The binder covered a surface of the target, a TOBE domain-containing protein, where helices, strands and loops came together, with phenylalanines and isoleucines bordered by polar side chains. Every structure here, and every gain, loss or tie in binding, was estimated by computation rather than measured.

The target: TPEEVYEKPKNTFVAGFIGTPPMNFIEGTVREDGFIDFGEFKLKLLPDQFEVLQEANMIGKTIIFGIRPEDIYDAMFAQIKIPGENMARAKVDIVENLGGEKIVHLRIGEITFQAKFTGESKVKEGQEIDVVFDMKRAHVFKKENGEAVF

The starting design, a 71-residue minibinder that met it with two helices: LHELRMTIAAYKAVIARLKAELEAVLKAGPGSKLARIQIKQDRHQIRIFEHMLKGLEEMLAEAERRQHHHH

Modelled complex:
Amino acid sequence: TPEEVYEKPKNTFVAGFIGTPPMNFIEGTVREDGFIDFGEFKLKLLPDQFEVLQEANMIGKTIIFGIRPEDIYDAMFAQIKIPGENMARAKVDIVENLGGEKIVHLRIGEITFQAKFTGESKVKEGQEIDVVFDMKRAHVFKKENGEAVF
Amino acid sequence: LHELRMTIAAYKAVIARLKAELEAVLKAGPGSKLARIQIKQDRHQIRIFEHMLKGLEEMLAEAERRQHHHH
Repeated sequence: TPEEVYEKPKNTFVAGFIGTPPMNFIEGTVREDGFIDFGEFKLKLLPDQFEVLQEANMIGKTIIFGIRPEDIYDAMFAQIKIPGENMARAKVDIVENLGGEKIVHLRIGEITFQAKFTGESKVKEGQEIDVVFDMKRAHVFKKENGEAVF
Repeated sequence: LHELRMTIAAYKAVIARLKAELEAVLKAGPGSKLARIQIKQDRHQIRIFEHMLKGLEEMLAEAERRQHHHH
């Protein structure tokens, strides 16, 4: 369906043009214990995501993790709680205030990414916050050619 | 074979756009914190897309060799 095409893009080109700001891309390694290891933090794959990666022989491989800024939430001020949440502690580098929403530039060690929070979030530059990655909306691409695994 | 060529062209266009954005930020002066973050992000994305493009081009070259081998 159209929703499935939008939710599960086939390659990084399509993902890179959808959304404003565009999708975050972060290199990680798939571990046999079901985590994606980014060095400075890790995220737990959902069981079906892990199964797909196993079937694709991606365990132990470096992959590109994709997630849209709107699918990363401020854990403290989120209006919606997502069961099975994956959280990480990130430093707020810059907040771009757009009235009804904020584009927040975040950093964990050397890894940078963007999140789009609701205007009710009260994050400030320099603050360390907990963010939630909505793994139900996450994507994984093969590093070698951008082919989507999920 | 046509779809692979189109995908390669699309990747090249994305890379060109990112490089143009990076050049514009650098020309305007990378003194601001936002500019430094944008530079880092653009360089990261360019590196990722160029690596994937290389893989796609290798796939195209192999496919073209097989086509010439079979006439």

Each candidate carried substitutions in the template, meaning the best binder so far.

## Candidate 1

We began with H51N+L56F, both on the binder's second helix. H51 had rested against target K143, while L56 only grazed target N145. The pair was predicted to weaken binding. No reliable bound arrangement emerged, so contacts could not tell us why.

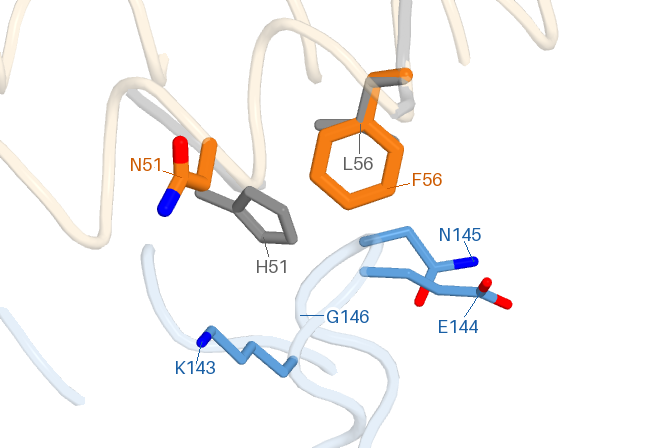
H51N+L56F overlaid on the template's pose, with old side chains gray, new ones orange, and target residues, including K143 and N145, blue. The close-ups each come from a single predicted structure, whose polar contacts are dashed; only those that persist from model to model count as bonds in the text.

## Candidate 2

V14F+F49W enlarged one residue on each helix. Binder V14 had sat against target F13 and F17, and F49 against target F25. This candidate was expected to be a weaker binder. It could not be placed with confidence, perhaps because extra bulk crowded this aromatic patch.

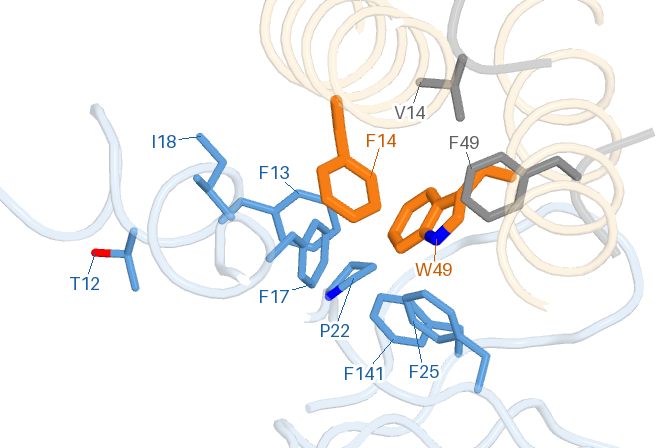
V14F+F49W near target F13, F17 and F25.

## Candidate 3

K33Y+L34Y altered the start of the second helix. Both old residues had touched target I94, and K33 had hydrogen-bonded to the backbone of target D93. Predicted binding was essentially unchanged, and the template stayed. In a shifted pose, Y33 hydrogen-bonded to target D93 and Y34 to target E125, but binder Q41 lost its bond to target Q114. Gains and losses may have cancelled.

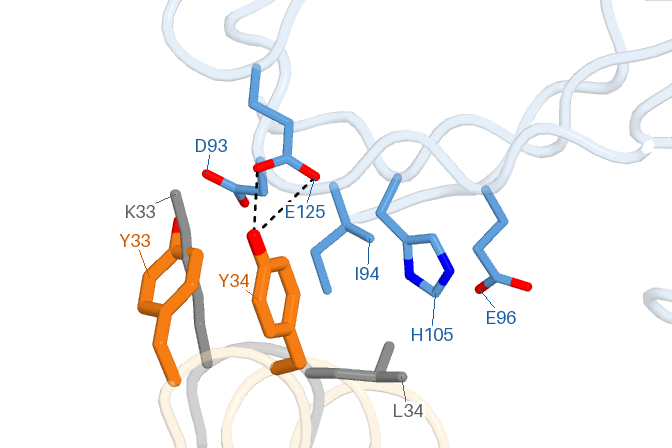
K33Y+L34Y beside target D93, I94 and E125.

## Candidate 4

K40N+F49D replaced a lysine that skimmed target E110 and T112, and the phenylalanine lying against target F25. The substitutions were predicted to weaken binding. The pose was uncertain, but a charged aspartate would plausibly be a poor neighbour for that nonpolar ring.

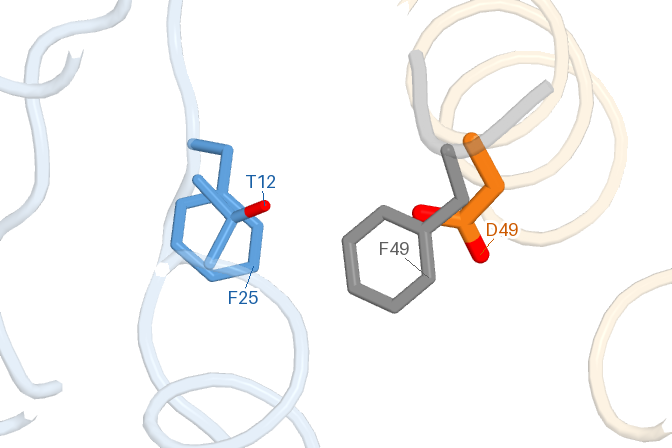
F49D with target T12 and F25.

## Candidate 5

H44Y+F49T changed two neighbours of target F25: H44 had hydrogen-bonded to its backbone, and F49 had leaned on it. The result was expected to be a stronger binder and became the template.

The binder shifted. Y44 bonded to the backbone of target E27, T49 still touched F25, and binder V14 and Q41 gained contacts with target P22 and T112, although K33 let go of target D93 and I94. Tyrosine's longer reach and threonine's smaller size may have improved the seating, but their contributions could not be separated.

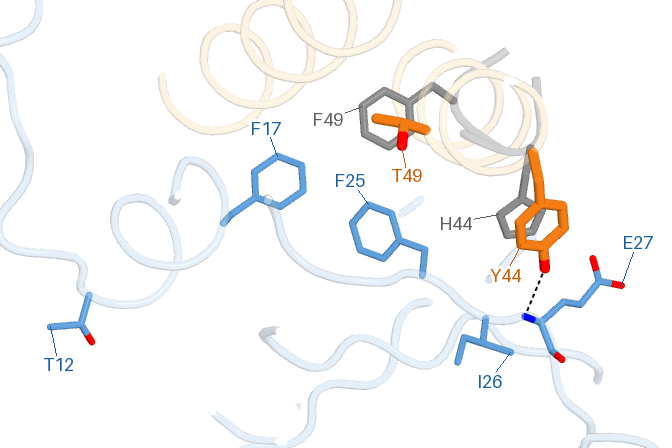
H44Y+F49T alongside target F25, I26 and E27.

## Candidate 6

Next came Y44Q+H51N. Y44 and H51 had hydrogen-bonded to the backbones of target E27 and K143, respectively. Binding was predicted to stay about the same, so the template was kept. Q44 merely brushed target F25 and T112, and N51 found no lasting partner, suggesting that neither bond was essential. Exposed hydrogen bonds often add little because water competes for them.

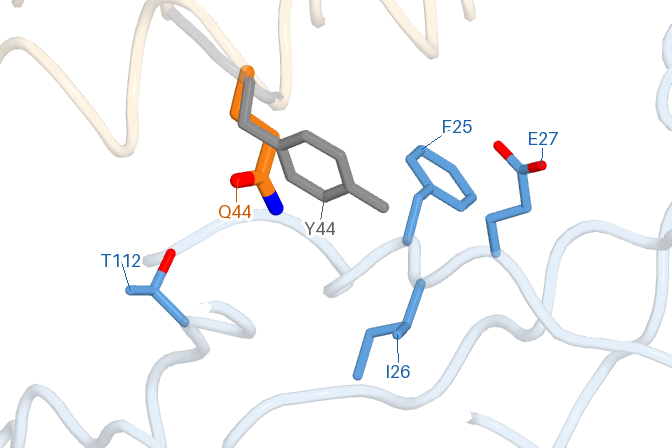
Y44Q near target F25, E27 and T112.

## Candidate 7

L18I+G55K involved two marginal contacts, L18 with target P22 and G55 with target N145. A weaker binder was expected. With no dependable pose the cause remained open, although a long lysine might not have fitted where glycine had.

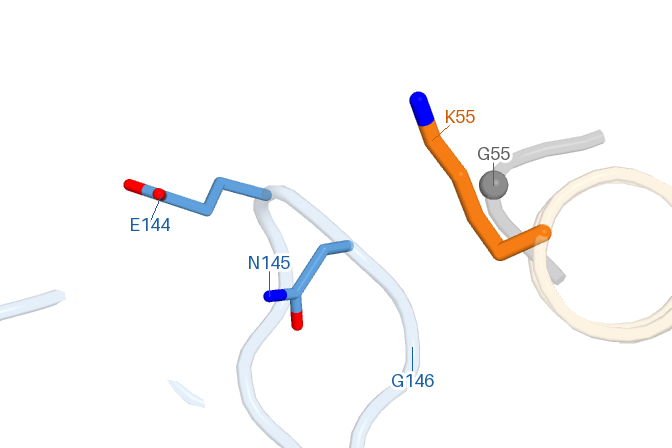
G55K facing target E144, N145 and G146.

## Candidate 8

V14E+L56E introduced two glutamates. Binder V14 had nestled against target F17 and P22, while L56 lightly touched target N145 and G146. This was predicted to weaken binding greatly, and no convincing pose was found. Burying a charge among nonpolar residues at position 14 was a likely cost, though L56E could have contributed.

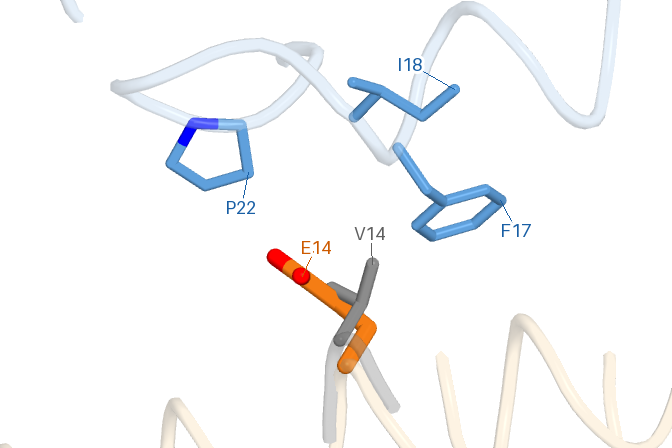
V14E among target F17, I18 and P22.

## Candidate 9

In T7V+I48L, the threonine had lacked a stable partner, and the isoleucine had contacted target F25 and I64. The candidate was expected to bind about as well as the template and was not adopted. V7 just reached target V14, and L48 retained only F25. Such similar side chains probably changed the fit too little to matter.

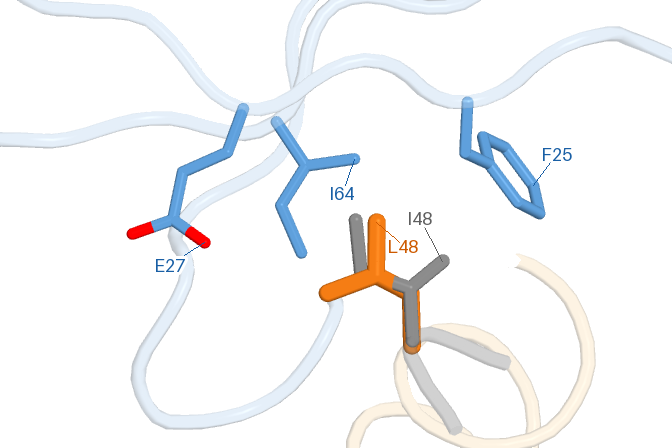
I48L with target F25, E27 and I64.

## Candidate 10

Q38M+M52H replaced a glutamine at the fringe of target I94 and H105, and a methionine tucked among target F25, I64, F141 and G146. The design was expected to be a much weaker binder. Its placement was unresolved, but the stiffer, more polar histidine may have suited that largely greasy site poorly.

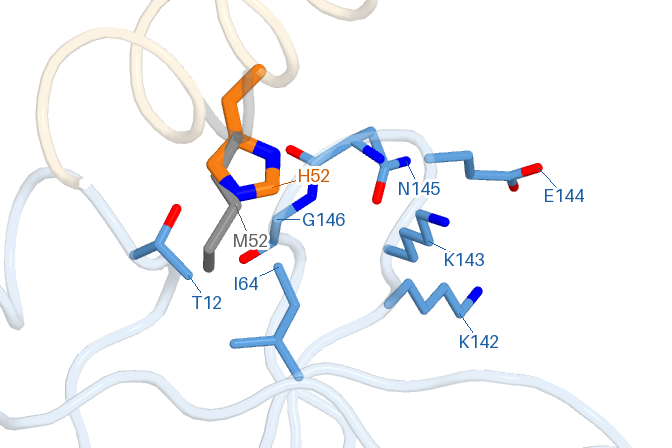
M52H near target I64 and the K142 to G146 loop.

## Candidate 11

Then came Y11F+M59E. Y11, on the first helix, had lain against target F17, and M59 against target N145. The pair was predicted to strengthen binding greatly, and both were carried forward.

The pose moved, bringing F11 against target F25 and F141, binder M6 against target K10 and F13, and binder A10 against target V14. E59 only grazed N145, and Y44 lost its bond to target E27. Shedding a hydroxyl may have let the ring at position 11 settle among nonpolar neighbours, although neither substitution was tested alone.

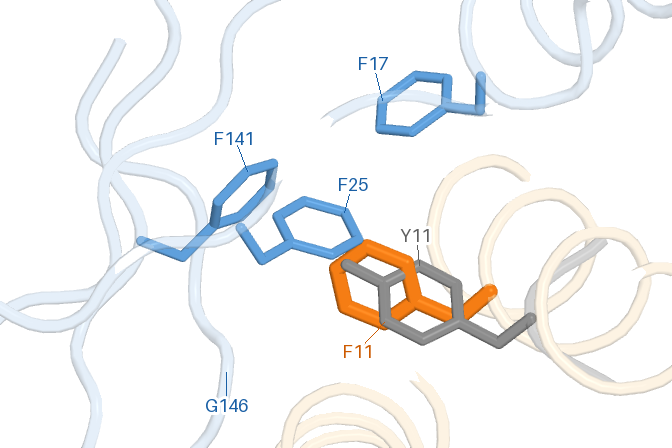
Y11F amid target F17, F25 and F141.

## Candidate 12

Q45N+I48L changed the middle of the second helix. Q45 had touched target F25 and hydrogen-bonded to its backbone, and I48 had spanned target F25 and I64. Expected to be a stronger binder, this candidate became the template.

After another shift, N45 met target F17, L48 reached target F13 as well as F25 and I64, and binder M6 and A10 settled on target V5. Since I48L had brought no predicted gain alongside T7V, any benefit from leucine probably depended on the shorter N45 or the altered pose.

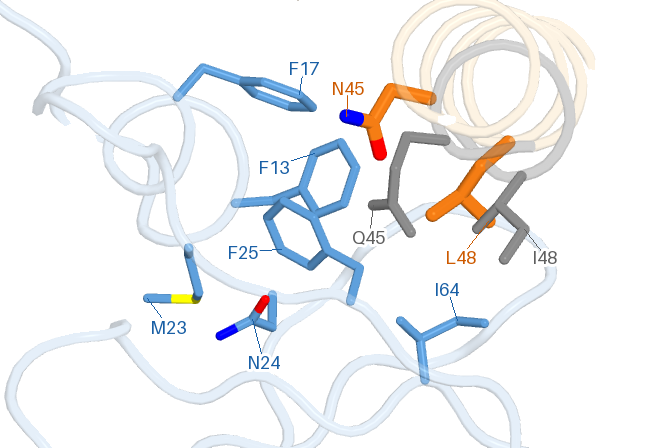
Q45N+I48L beside target F13, F17, F25 and I64.

## Candidate 13

L48I+T49F restored two starting residues. L48 had bridged target F13, F25 and I64, and T49 had touched F13. The reversal was predicted to weaken binding. F49 reached target F13 and F17, but I48 held only I64, and the first helix lost contacts with target V5 and Y6. The added ring apparently could not compensate.

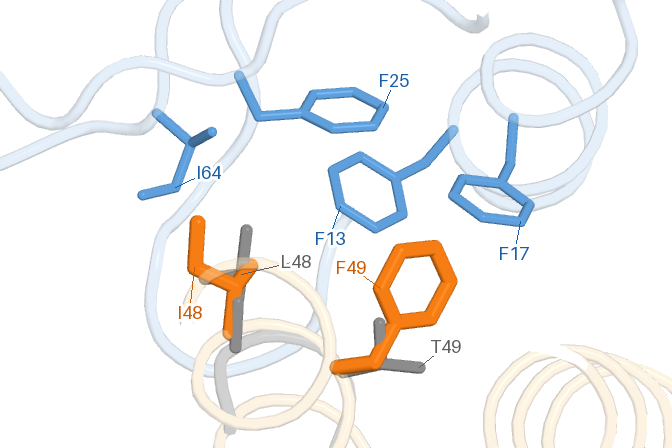
L48I+T49F with target F13, F17, F25 and I64.

## Candidate 14

F11L+L48H exchanged the ring lying on target F13 and V14, and the leucine spanning target F13, F25 and I64. A far weaker binder was expected. L11 kept both partners, while H48 retained I64 but left the phenylalanines and hydrogen-bonded to target E27. That bond probably did not repay the lost hydrophobic packing, and the smaller L11 may have added to the cost.

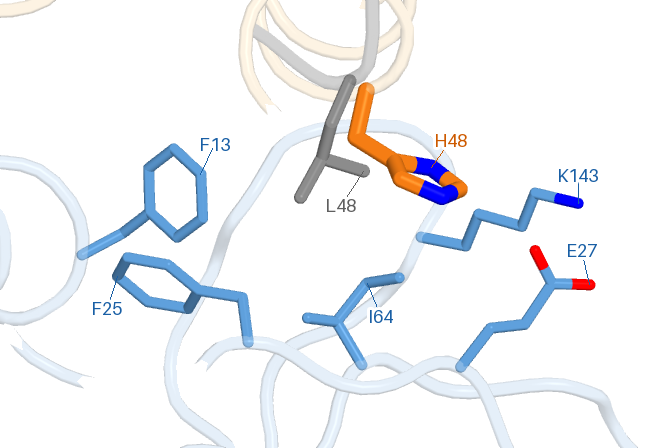
L48H near target F13, F25, E27 and I64.

## Candidate 15

R17F+L56Y put aromatic rings where binder R17 had met target Y6 and L56 had met target N145. These were predicted to weaken binding sharply. Y56 added a bond to the N145 backbone, but binder F17 lay against target T1 and P2, and first-helix contacts with target V5 and Y6 disappeared, perhaps outweighing that gain.

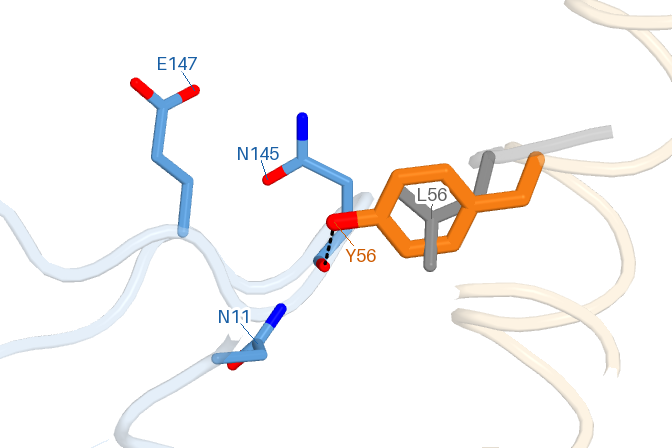
L56Y facing target N11, N145 and E147.

## Candidate 16

A10W+T49L enlarged an alanine against target V5 and V14, and a threonine against target F13. The candidate was expected to be a weaker binder. W10 touched target K8, P9 and V14, and L49 added target F17, yet contacts with target V5 and Y6 were again lost. Extra bulk may have displaced the first helix.

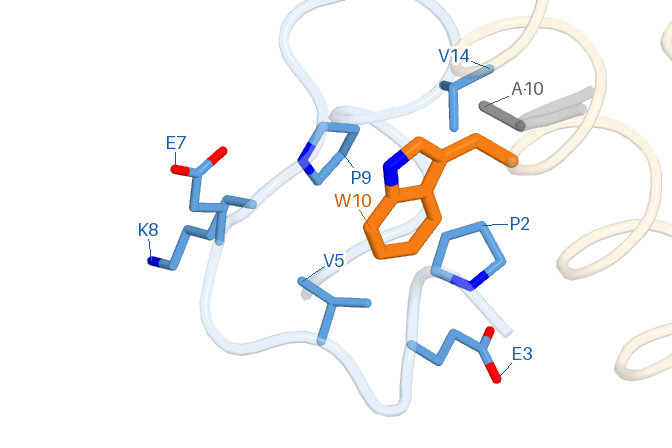
A10W among target V5, K8, P9 and V14.

## The resulting design

Candidate 12 was the best overall, carrying Y11F+H44Y+Q45N+I48L+F49T+M59E. It had a confidently modelled interface and was expected to be a far stronger binder than the starting design.

Its sequence: LHELRMTIAAFKAVIARLKAELEAVLKAGPGSKLARIQIKQDRYNIRLTEHMLKGLEEELAEAERRQHHHH

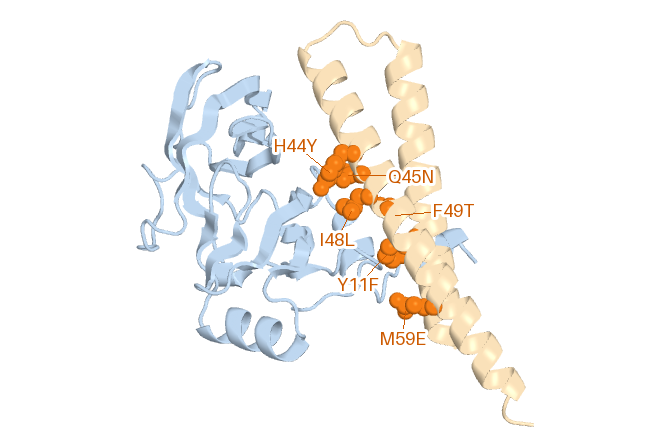
The final complex, with the target pale blue, the binder pale orange, and substituted side chains as orange spheres.

So what did this target want? The predictions favored nonpolar coverage of target F13, F17, F25 and I64, supplied by a phenylalanine at binder position 11, a compact valine at 14, leucine at 48 and flexible methionine at 52. Modest side chains at 10, 45 and 49 accompanied that fit, with the first helix resting on target V5 and Y6. Farther along, the binder's aliphatic L34 and I37 covered target I94 and H105. Polar groups completed the interface: binder K33 and Y44 hydrogen-bonded to the backbones of target D93 and F25, and binder E59 to target N145.

The predictions disfavored candidates with acidic or bulky residues at binder positions 14 or 49, histidine at 48 or 52, or large rings at 10, 17 or 56, although paired substitutions left individual blame uncertain. Overall, they favored preserving the hydrophobic fit over adding hydrogen bonds at its expense.